# Designing a minibinder against an archaeal DUF3227 protein

The target is a DUF3227 domain-containing protein from a Candidatus Bathyarchaeota archaeon.

Target sequence: MGLVRMACGEDKEIIEVFRNVFRRVISSCLGGSVVEAVLFLLRERLRRDPFEVLWDDPKAFYSEMFRVFGDGAKVLVSVLVVGINNKYGLREDPSRLLEVMRSGQGSPDYVRSFMRRVAEVAGGE

Starting binder: MNEIEKFLEENQDEIEKFLIRIAKELIKFLKELKKQKFDDEEEKKKKKRQFDWFKKIADLILDIAEKAGNPKYKDEILELAKQIKELAKNN

Predicted structure:
């Protein structure tokens, strides 16, 4: 089975729902000002939609987060995952997701599966 | 106390370090923009528009400082937010 490199219409829908979940959860946990600042800084560095980069290449996404935020990259991902688990009843392991993103092993398939699960529970509401 | 509230409380120091890092990165971006020289009227208009929305960023930093909650970092965040607002005023 070959990998599809370009986002299709279904992928775009997953990305859009995940973006909205990110905004809601991080705003609830850390405040709307943090959401705006994080997304501004990431867009300035990536020159693309950060969530499309996350879908396409999670290792590249995490590398850029680390350049911008240092150890704060781990904090942001951990708050997001724990917040998503709390809001939607998922049981994702923040440490495992972080390791997949940092190492690239199992990425992007693992990260895309997580984003899809989030989109399914948040979109079905 | 739910799972996310417990996590936030247990990791308060690391979260506040993250907030400080965000503020520092915003200040770095604004300082680099201010150093740019503008040679024509079109570029001067772009600079003014950029500083107008940078004032909005300074308000974001002040809100972040208020939410830090830890006195150890609160003064540092407020000082950074003041620096951003001063840079935005001088366009």
């Amino acid at each position: 089975m070959g990998l599809v490199r370009m986002a299709c219409g279904e992928d775009k829908e997953i990305i859009e729902v995940f973006r909205n979940v990110f905004r809601r959860v991080i705003s609830s946990c850390l405040g709307g000002s943090v959401v705006e600042a994080v997304l501004f800084l990431l867009r300035e560095r990536l020159r693309r939609d950060p969530f499309e980069v996350l879908w396409d290449d999670p290792k590249a996404f995490y590398s850029e987060m680390f350049r911008v935020f240092g150890d704060g990259a781990k904090v942001l991902v951990s708050v997001l995952v724990v917040g998503i688990n709390n809001k939607y009843g998922l049981r994702e392991d923040p440490s495992r997701l972080l390791e997949v993103m940092r190492s690239g092993q199992g990425s992007p398939d693992y990260v895309r599966s997580f984003m899809r699960r989030v989109a399914e529970v948040a979109g079905g509401e | 106390m739910n799972e996310i509230e417990k996590f936030l409380e247990e990791n308060q120091d690391e979260i506040e370090k993250f907030l400080i890092r965000i503020a520092k990165e915003l200040i770095k971006f604004l300082k680099e923009l201010k150093k740019q020289k503008f040679d024509d009227e079109e570029e001067k208009k772009k600079k003014k528009r950029q500083f107008d929305w940078f004032k909005k960023i300074a308000d974001l930093i002040l809100d972040i400082a208020e939410k830090a909650g830890n006195p150890k970092y609160k003064d540092e965040i407020l000082e950074l937010a003041k620096q951003i607002k001063e840079l935005a005023k001088n366009n």

All structures and binding outcomes here are computed, not measured.

## 1. Binder positions 19 and 29

Problem: Is the variant with leucine 19 to histidine and phenylalanine 29 to tryptophan predicted to bind worse than the parent, the best design so far?

Solution: No, about equally, so the parent stays. In the binder's first helix, Trp29 rests against target Phe40 and Glu44 as phenylalanine does, while His19, like leucine, only grazes the target. The larger ring finds no new partner.

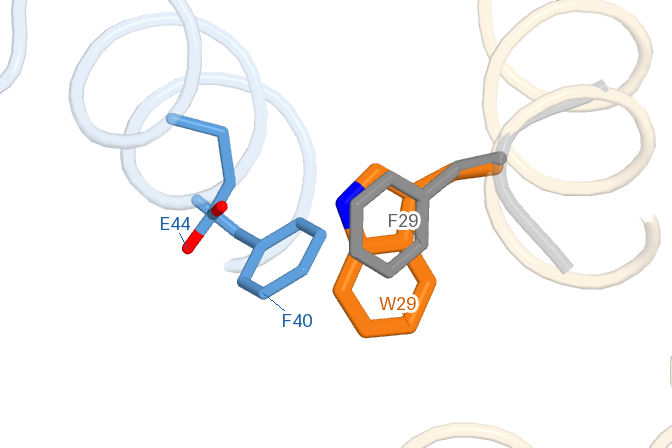
Phenylalanine 29 to tryptophan near target Phe40 and Glu44, with the old side chain gray, the new one orange and target residues blue. Only one of the repeated predictions is pictured each time, with dashes for its possible hydrogen bonds; the text follows the consensus of the predictions, so the two can differ.

## 2. Binder positions 15, 19, 50 and 61

Problem: True or false: isoleucine 15 to valine, leucine 19 to lysine, glutamine 50 to lysine and isoleucine 61 to phenylalanine would together boost predicted affinity.

Solution: True; it goes up, and this variant becomes the parent. Val15 and Lys19 turn glancing contacts into packing against target Leu30 and Val34, respectively. In the second helix, previously unengaged positions join in: Lys50 forms a salt bridge with target Glu44, and Phe61 meets target Ser33. Charge pairing and closer packing may both help.

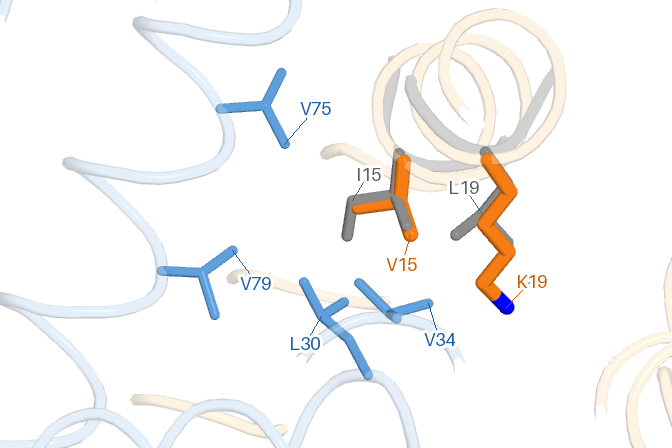
Isoleucine 15 to valine and leucine 19 to lysine, with target Leu30, Val34, Val75 and Val79.

## 3. Binder positions 8, 29, 54 and 61

Problem: Do leucine 8 to glutamine, phenylalanine 29 to leucine, phenylalanine 54 to methionine and phenylalanine 61 to tryptophan make the modelled binder stickier?

Solution: No, less sticky. Gln8 trades hydrophobic packing on target Cys29 and Val79 for a hydrogen bond to the Cys29 backbone, possibly a poor exchange. Leu29 reaches further, to target Leu41 and Arg45, Met54 keeps target Phe40, and Trp61 shifts from target Ser33 to Val34. No substitution can be blamed alone.

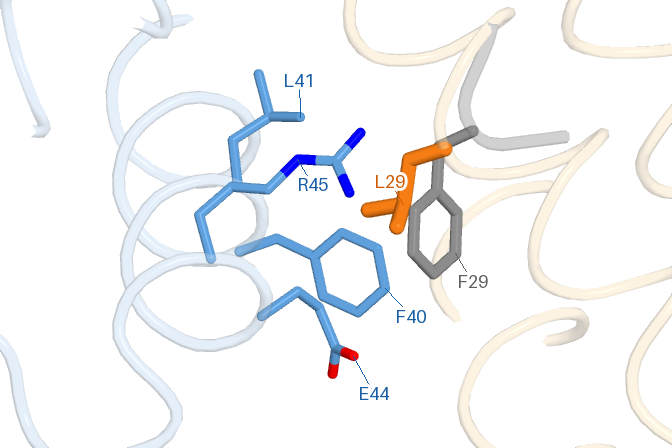
Phenylalanine 29 to leucine, with target Phe40, Leu41, Glu44 and Arg45.

## 4. Binder positions 14, 15, 21 and 64

Problem: Where does the variant with glutamate 14 to proline, valine 15 to asparagine, arginine 21 to glutamate and isoleucine 64 to valine stand against the parent in predicted binding?

Solution: Far behind, with no reliable placement on the target. The parent's Arg21 donates hydrogen bonds to the backbone of target Arg67 and Val68, which glutamate cannot do. Proline may also disrupt the first helix, and Asn15 makes the contact point for target Leu30 polar.

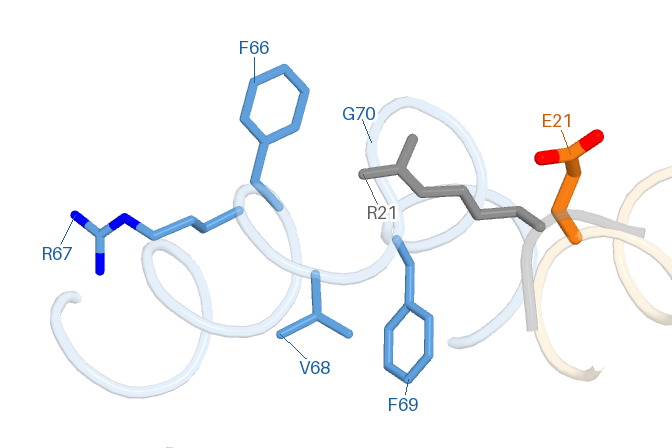
Arginine 21 to glutamate, overlaid on the parent's pose, near target Arg67, Val68 and Phe69.

## 5. Binder positions 7 and 60

Problem: Classify the variant with phenylalanine 7 to isoleucine and leucine 60 to glutamine as affinity-enhancing, affinity-reducing or neutral in the prediction.

Solution: Strongly affinity-reducing. Phe7 spans target Ser78, Val79 and Val82, whereas Ile7 reaches only Val82, and binder Ile4 loses target Gly83 and Asn86. Gln60 hydrogen-bonds to target Ser33 in place of leucine's packing. Losing the ring's broad coverage is a plausible cause.

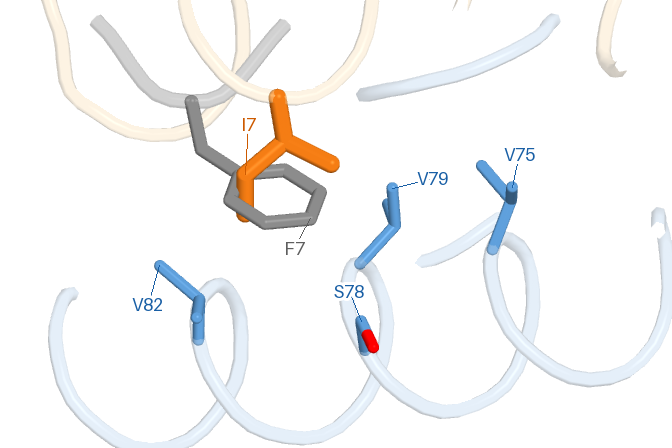
Phenylalanine 7 to isoleucine, with target Ser78, Val79 and Val82.

## 6. Binder position 4

Problem: Could isoleucine 4 to tyrosine boost predicted binding?

Solution: No, it likely reduces binding. Tyr4 keeps target Cys29, Val82 and Asn86 but loses Gly83, and binder Asn2, Glu3 and Leu8 each give up a contact. Compact isoleucine seems to seat this end of the helix better than a long ring.

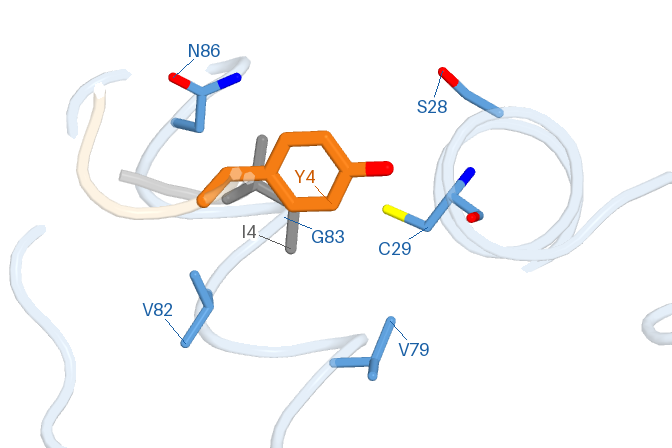
Isoleucine 4 to tyrosine, with target Cys29, Val82, Gly83 and Asn86.

## 7. Binder positions 7, 18, 26 and 64

Problem: Is the variant with phenylalanine 7 to isoleucine, phenylalanine 18 to alanine, leucine 26 to serine and isoleucine 64 to methionine expected to bind worse?

Solution: Yes, far worse. Phe18 fills a patch formed by target Leu30, Phe69, Gly72, Val75 and Leu76; alanine merely brushes Phe69. Ser26 gives up leucine's packing on target Ala37 and Leu41, Ile7 again holds only target Val82, and Met64 leaves target Gly31. Too much hydrophobic contact probably disappears at once.

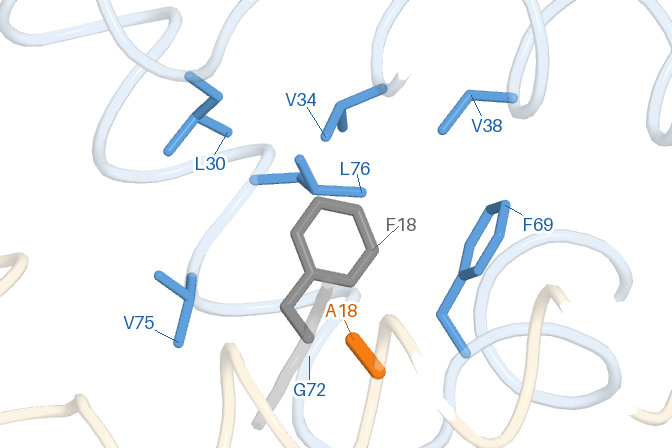
Phenylalanine 18 to alanine, with target Leu30, Phe69, Gly72, Val75 and Leu76.

## 8. Binder position 14

Problem: True or false: glutamate 14 to tyrosine would boost predicted affinity.

Solution: False; it stays about level, and the parent is kept. Both side chains only skim target Val75, so this position seems too peripheral for a ring to help.

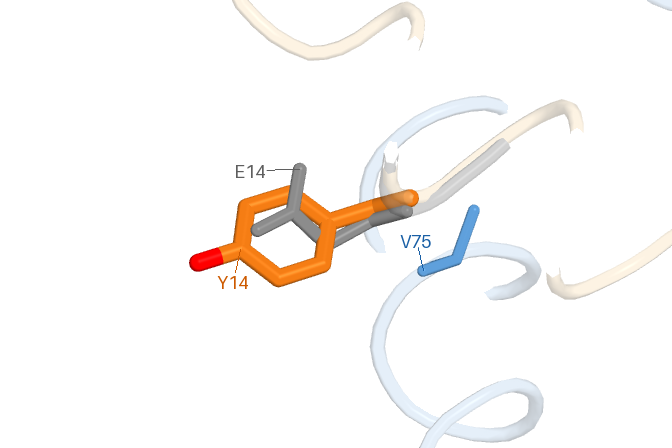
Glutamate 14 to tyrosine, with target Val75.

## 9. Binder position 7

Problem: Does phenylalanine 7 to proline make the modelled binder stickier?

Solution: No, far less sticky, and no trustworthy complex emerges. Proline removes the ring covering target Ser78, Val79 and Val82, and it lacks the backbone hydrogen that helices rely on. Either effect could contribute.

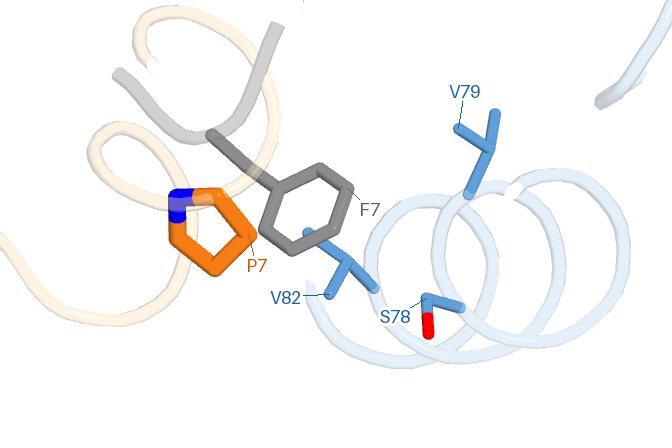
Phenylalanine 7 to proline, with target Ser78, Val79 and Val82.

## 10. Binder position 61

Problem: Where does the phenylalanine 61 to arginine variant stand against the parent in predicted binding?

Solution: Behind it. Phe61 lies against target Ser33, which Arg61 hardly reaches. The flexible, charged side chain gains no salt bridge and presumably suits this uncharged spot less than a ring does.

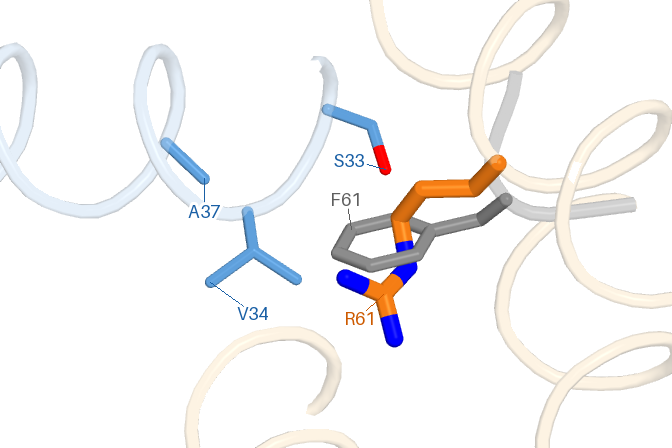
Phenylalanine 61 to arginine, with target Ser33, Val34 and Ala37.

## 11. Binder positions 3, 8, 29 and 61

Problem: Classify the predicted effect on affinity of glutamate 3 to arginine, leucine 8 to serine, phenylalanine 29 to leucine and phenylalanine 61 to leucine.

Solution: Strongly affinity-reducing. Small, polar Ser8 abandons target Cys29 and Val79, and Arg3 loosens the contact with target Val82. Leu29 and Leu61 keep their predecessors' partners, which points tentatively to the start of the first helix as the weak spot.

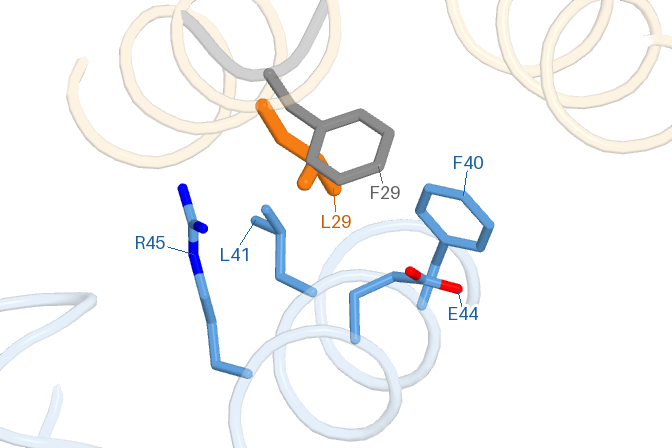
Phenylalanine 29 to leucine, with target Phe40, Leu41, Glu44 and Arg45.

## 12. Binder positions 4, 8, 29 and 50

Problem: Could isoleucine 4 to tyrosine, leucine 8 to phenylalanine, phenylalanine 29 to asparagine and lysine 50 to asparagine boost predicted binding?

Solution: No, they likely reduce it. Tyr4 and Phe8 retain the old contacts, but Asn29 and Asn50 both let go of target Glu44, ending the salt bridge. Tyr4 is unfavorable even alone, so the cost of that lost charge pair remains uncertain.

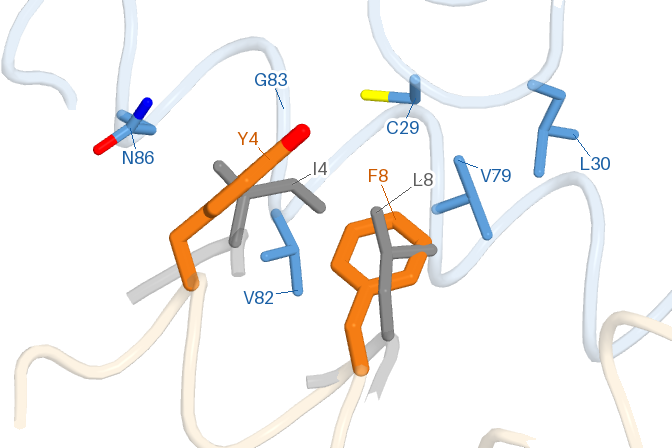
Isoleucine 4 to tyrosine and leucine 8 to phenylalanine, with target Cys29, Val79, Val82, Gly83 and Asn86.

## 13. Binder positions 8 and 61

Problem: Is the variant with leucine 8 to isoleucine and phenylalanine 61 to tryptophan expected to bind worse?

Solution: No, about equally, and the parent stays. Ile8 keeps target Cys29 but loses Val79, which binder Ile4 picks up. Trp61 adds target Val34 to Ser33. Both substitutions preserve hydrophobic character, which may explain the tolerance.

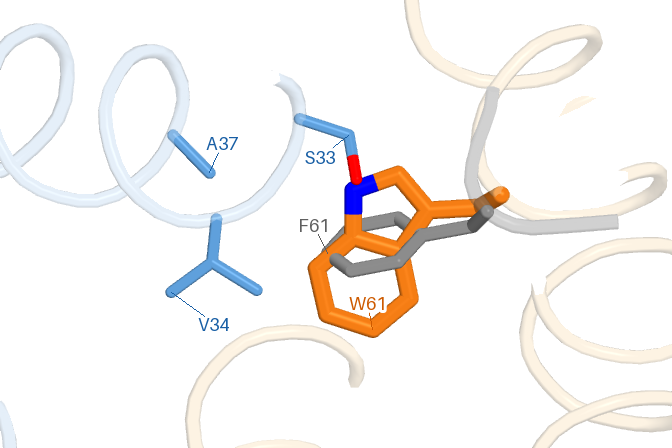
Phenylalanine 61 to tryptophan, with target Ser33, Val34 and Ala37.

## 14. Binder positions 15, 19, 26 and 50

Problem: True or false: valine 15 to leucine, lysine 19 to leucine, leucine 26 to arginine and lysine 50 to asparagine would boost predicted affinity.

Solution: False; it falls sharply, and the binder's position becomes uncertain. Arg26 puts a charge where leucine meets nonpolar target Ala37 and Leu41, and Asn50 cannot form the salt bridge to target Glu44. These are plausible causes, though neither is tested alone.

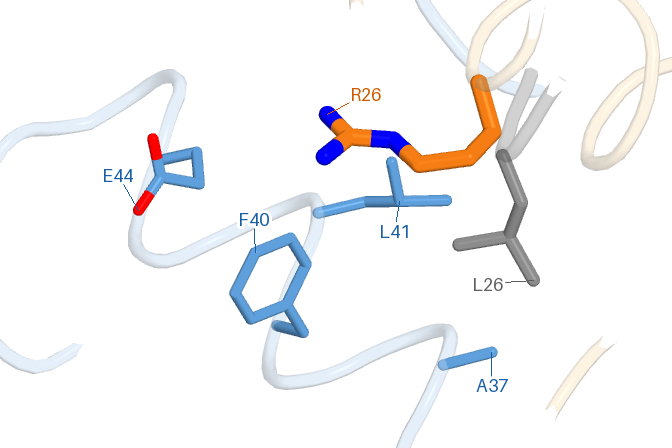
Leucine 26 to arginine, with target Ala37, Phe40, Leu41 and Glu44.

## 15. Binder positions 21 and 53

Problem: Do arginine 21 to methionine and tryptophan 53 to asparagine make the modelled binder stickier?

Solution: No, less sticky. Met21 forfeits the hydrogen bonds to the backbone of target Arg67 and Val68 and scarcely meets Phe69. Asn53 keeps target Phe40 but loses Glu36 and Ala37. Binder Ile57 moves onto Ala37, so the unreplaced hydrogen bonds may be the greater loss.

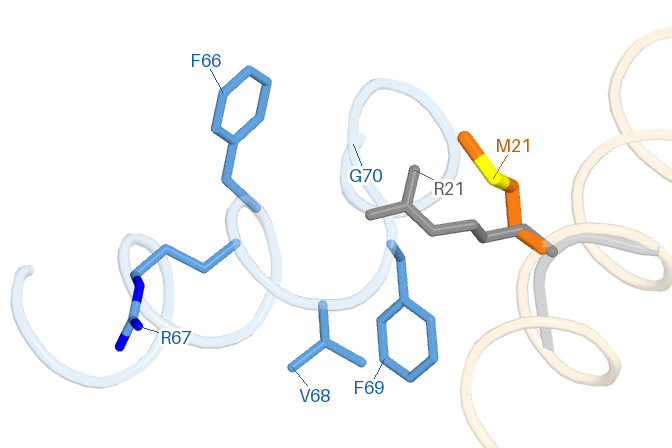
Arginine 21 to methionine, with target Arg67, Val68 and Phe69.

## 16. Binder positions 7, 29, 54 and 61

Problem: Where does the variant with phenylalanine 7 to lysine, phenylalanine 29 to methionine, phenylalanine 54 to methionine and phenylalanine 61 to tyrosine stand in predicted binding?

Solution: Far behind the parent, without a dependable binding geometry. Lys7 brings a charge to target Val79 and Val82, while the methionines remove rings from around target Phe40. Position 7 is the leading suspect, given its earlier replacements.

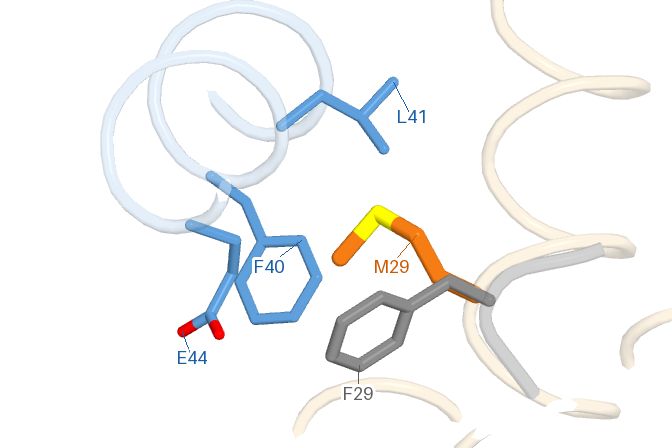
Phenylalanine 29 to methionine, overlaid on the parent's pose, near target Phe40, Leu41 and Glu44.

## 17. Binder position 23

Problem: Classify the alanine 23 to leucine variant as affinity-enhancing, affinity-reducing or neutral in the prediction.

Solution: Affinity-enhancing, and it becomes the parent. Neither residue makes steady contact with the target, so direct contacts do not explain the gain. Binder Phe61 newly reaches target Val34, perhaps because leucine adjusts the binder's internal packing.

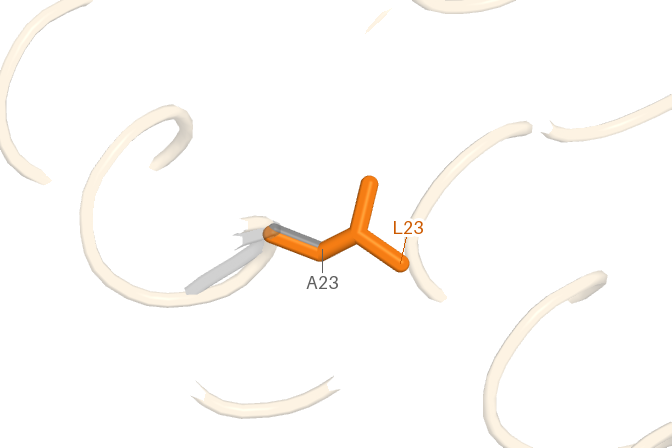
Alanine 23 to leucine, with no target residue near enough to be drawn.

## 18. Binder positions 4, 7, 21 and 61

Problem: Could isoleucine 4 to leucine, phenylalanine 7 to serine, arginine 21 to tyrosine and phenylalanine 61 to methionine boost predicted binding?

Solution: No, they likely reduce it greatly, and no convincing complex forms. Ser7 is too small to cover target Ser78, Val79 and Val82, and Tyr21 is unlikely to reproduce arginine's hydrogen bonds to the target backbone. Losing these anchors together may be decisive.

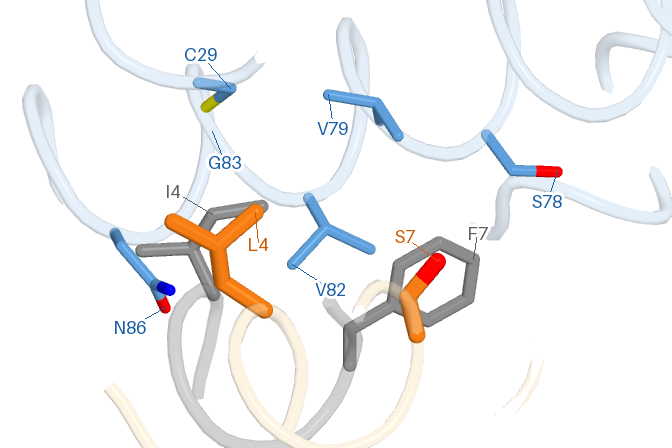
Isoleucine 4 to leucine and phenylalanine 7 to serine, with target Cys29, Ser78, Val79, Val82 and Asn86.

## 19. Binder positions 53 and 64

Problem: Is the variant with tryptophan 53 to isoleucine and isoleucine 64 to glutamate expected to bind worse?

Solution: No, better, and both substitutions are kept. Ile64 only grazes target Ser33, whereas Glu64 sits against target Gly31 and hydrogen-bonds to the Gly32 and Ser33 backbone and the Ser33 side chain. These residues begin a helix, where exposed backbone amides generally welcome a carboxylate. Ile53 keeps target Phe40 but drops Glu36 and Ala37, which binder Ile57 covers. Glu64 is the likelier contributor, though it is not tested alone.

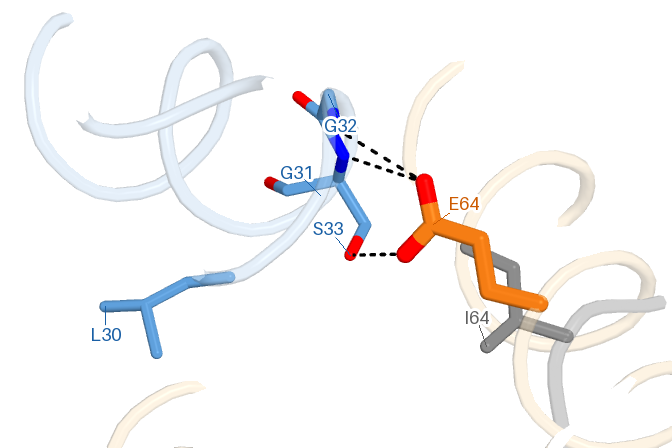
Isoleucine 64 to glutamate, with target Leu30, Gly31, Gly32 and Ser33.

## What this target wants from a binder

Variant 19 is the best design, predicted to bind far better than the start through a confidently modelled interface. It combines the substitutions of variants 2, 17 and 19.

Final binder: MNEIEKFLEENQDEVEKFKIRILKELIKFLKELKKQKFDDEEEKKKKKRKFDIFKKIADLFLDEAEKAGNPKYKDEILELAKQIKELAKNN

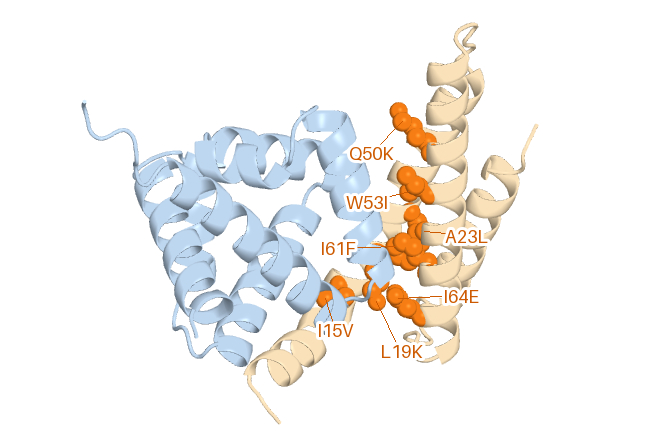
The final complex, with the target pale blue, the binder pale orange and side chains that differ from the start as orange spheres.

The predictions favor a largely hydrophobic first helix. Binder Ile4, Phe7 and Leu8 cover the surface around target Cys29, Val79 and Val82, and every variant replacing Phe7 fares far worse. A ring at position 18 fills the patch by target Phe69 and Leu76, Leu26 meets target Ala37 and Leu41, and hydrophobic residues at 29, 53 and 54 surround target Phe40. Position 61 suits an aromatic ring beside target Ser33, and leucine at 23 helps without direct contact.

They also favor polar side chains with specific partners: binder Arg21 for the backbone of target Arg67 and Val68, Lys50 for target Glu44, and Glu64 for the helix start at target Gly32 and Ser33. Support for these, and for positions 8, 18 and 26, comes from combined substitutions.

The predictions disfavor tyrosine at binder position 4, arginine at 61, proline within the first helix, and small or polar replacements for the hydrophobic anchors.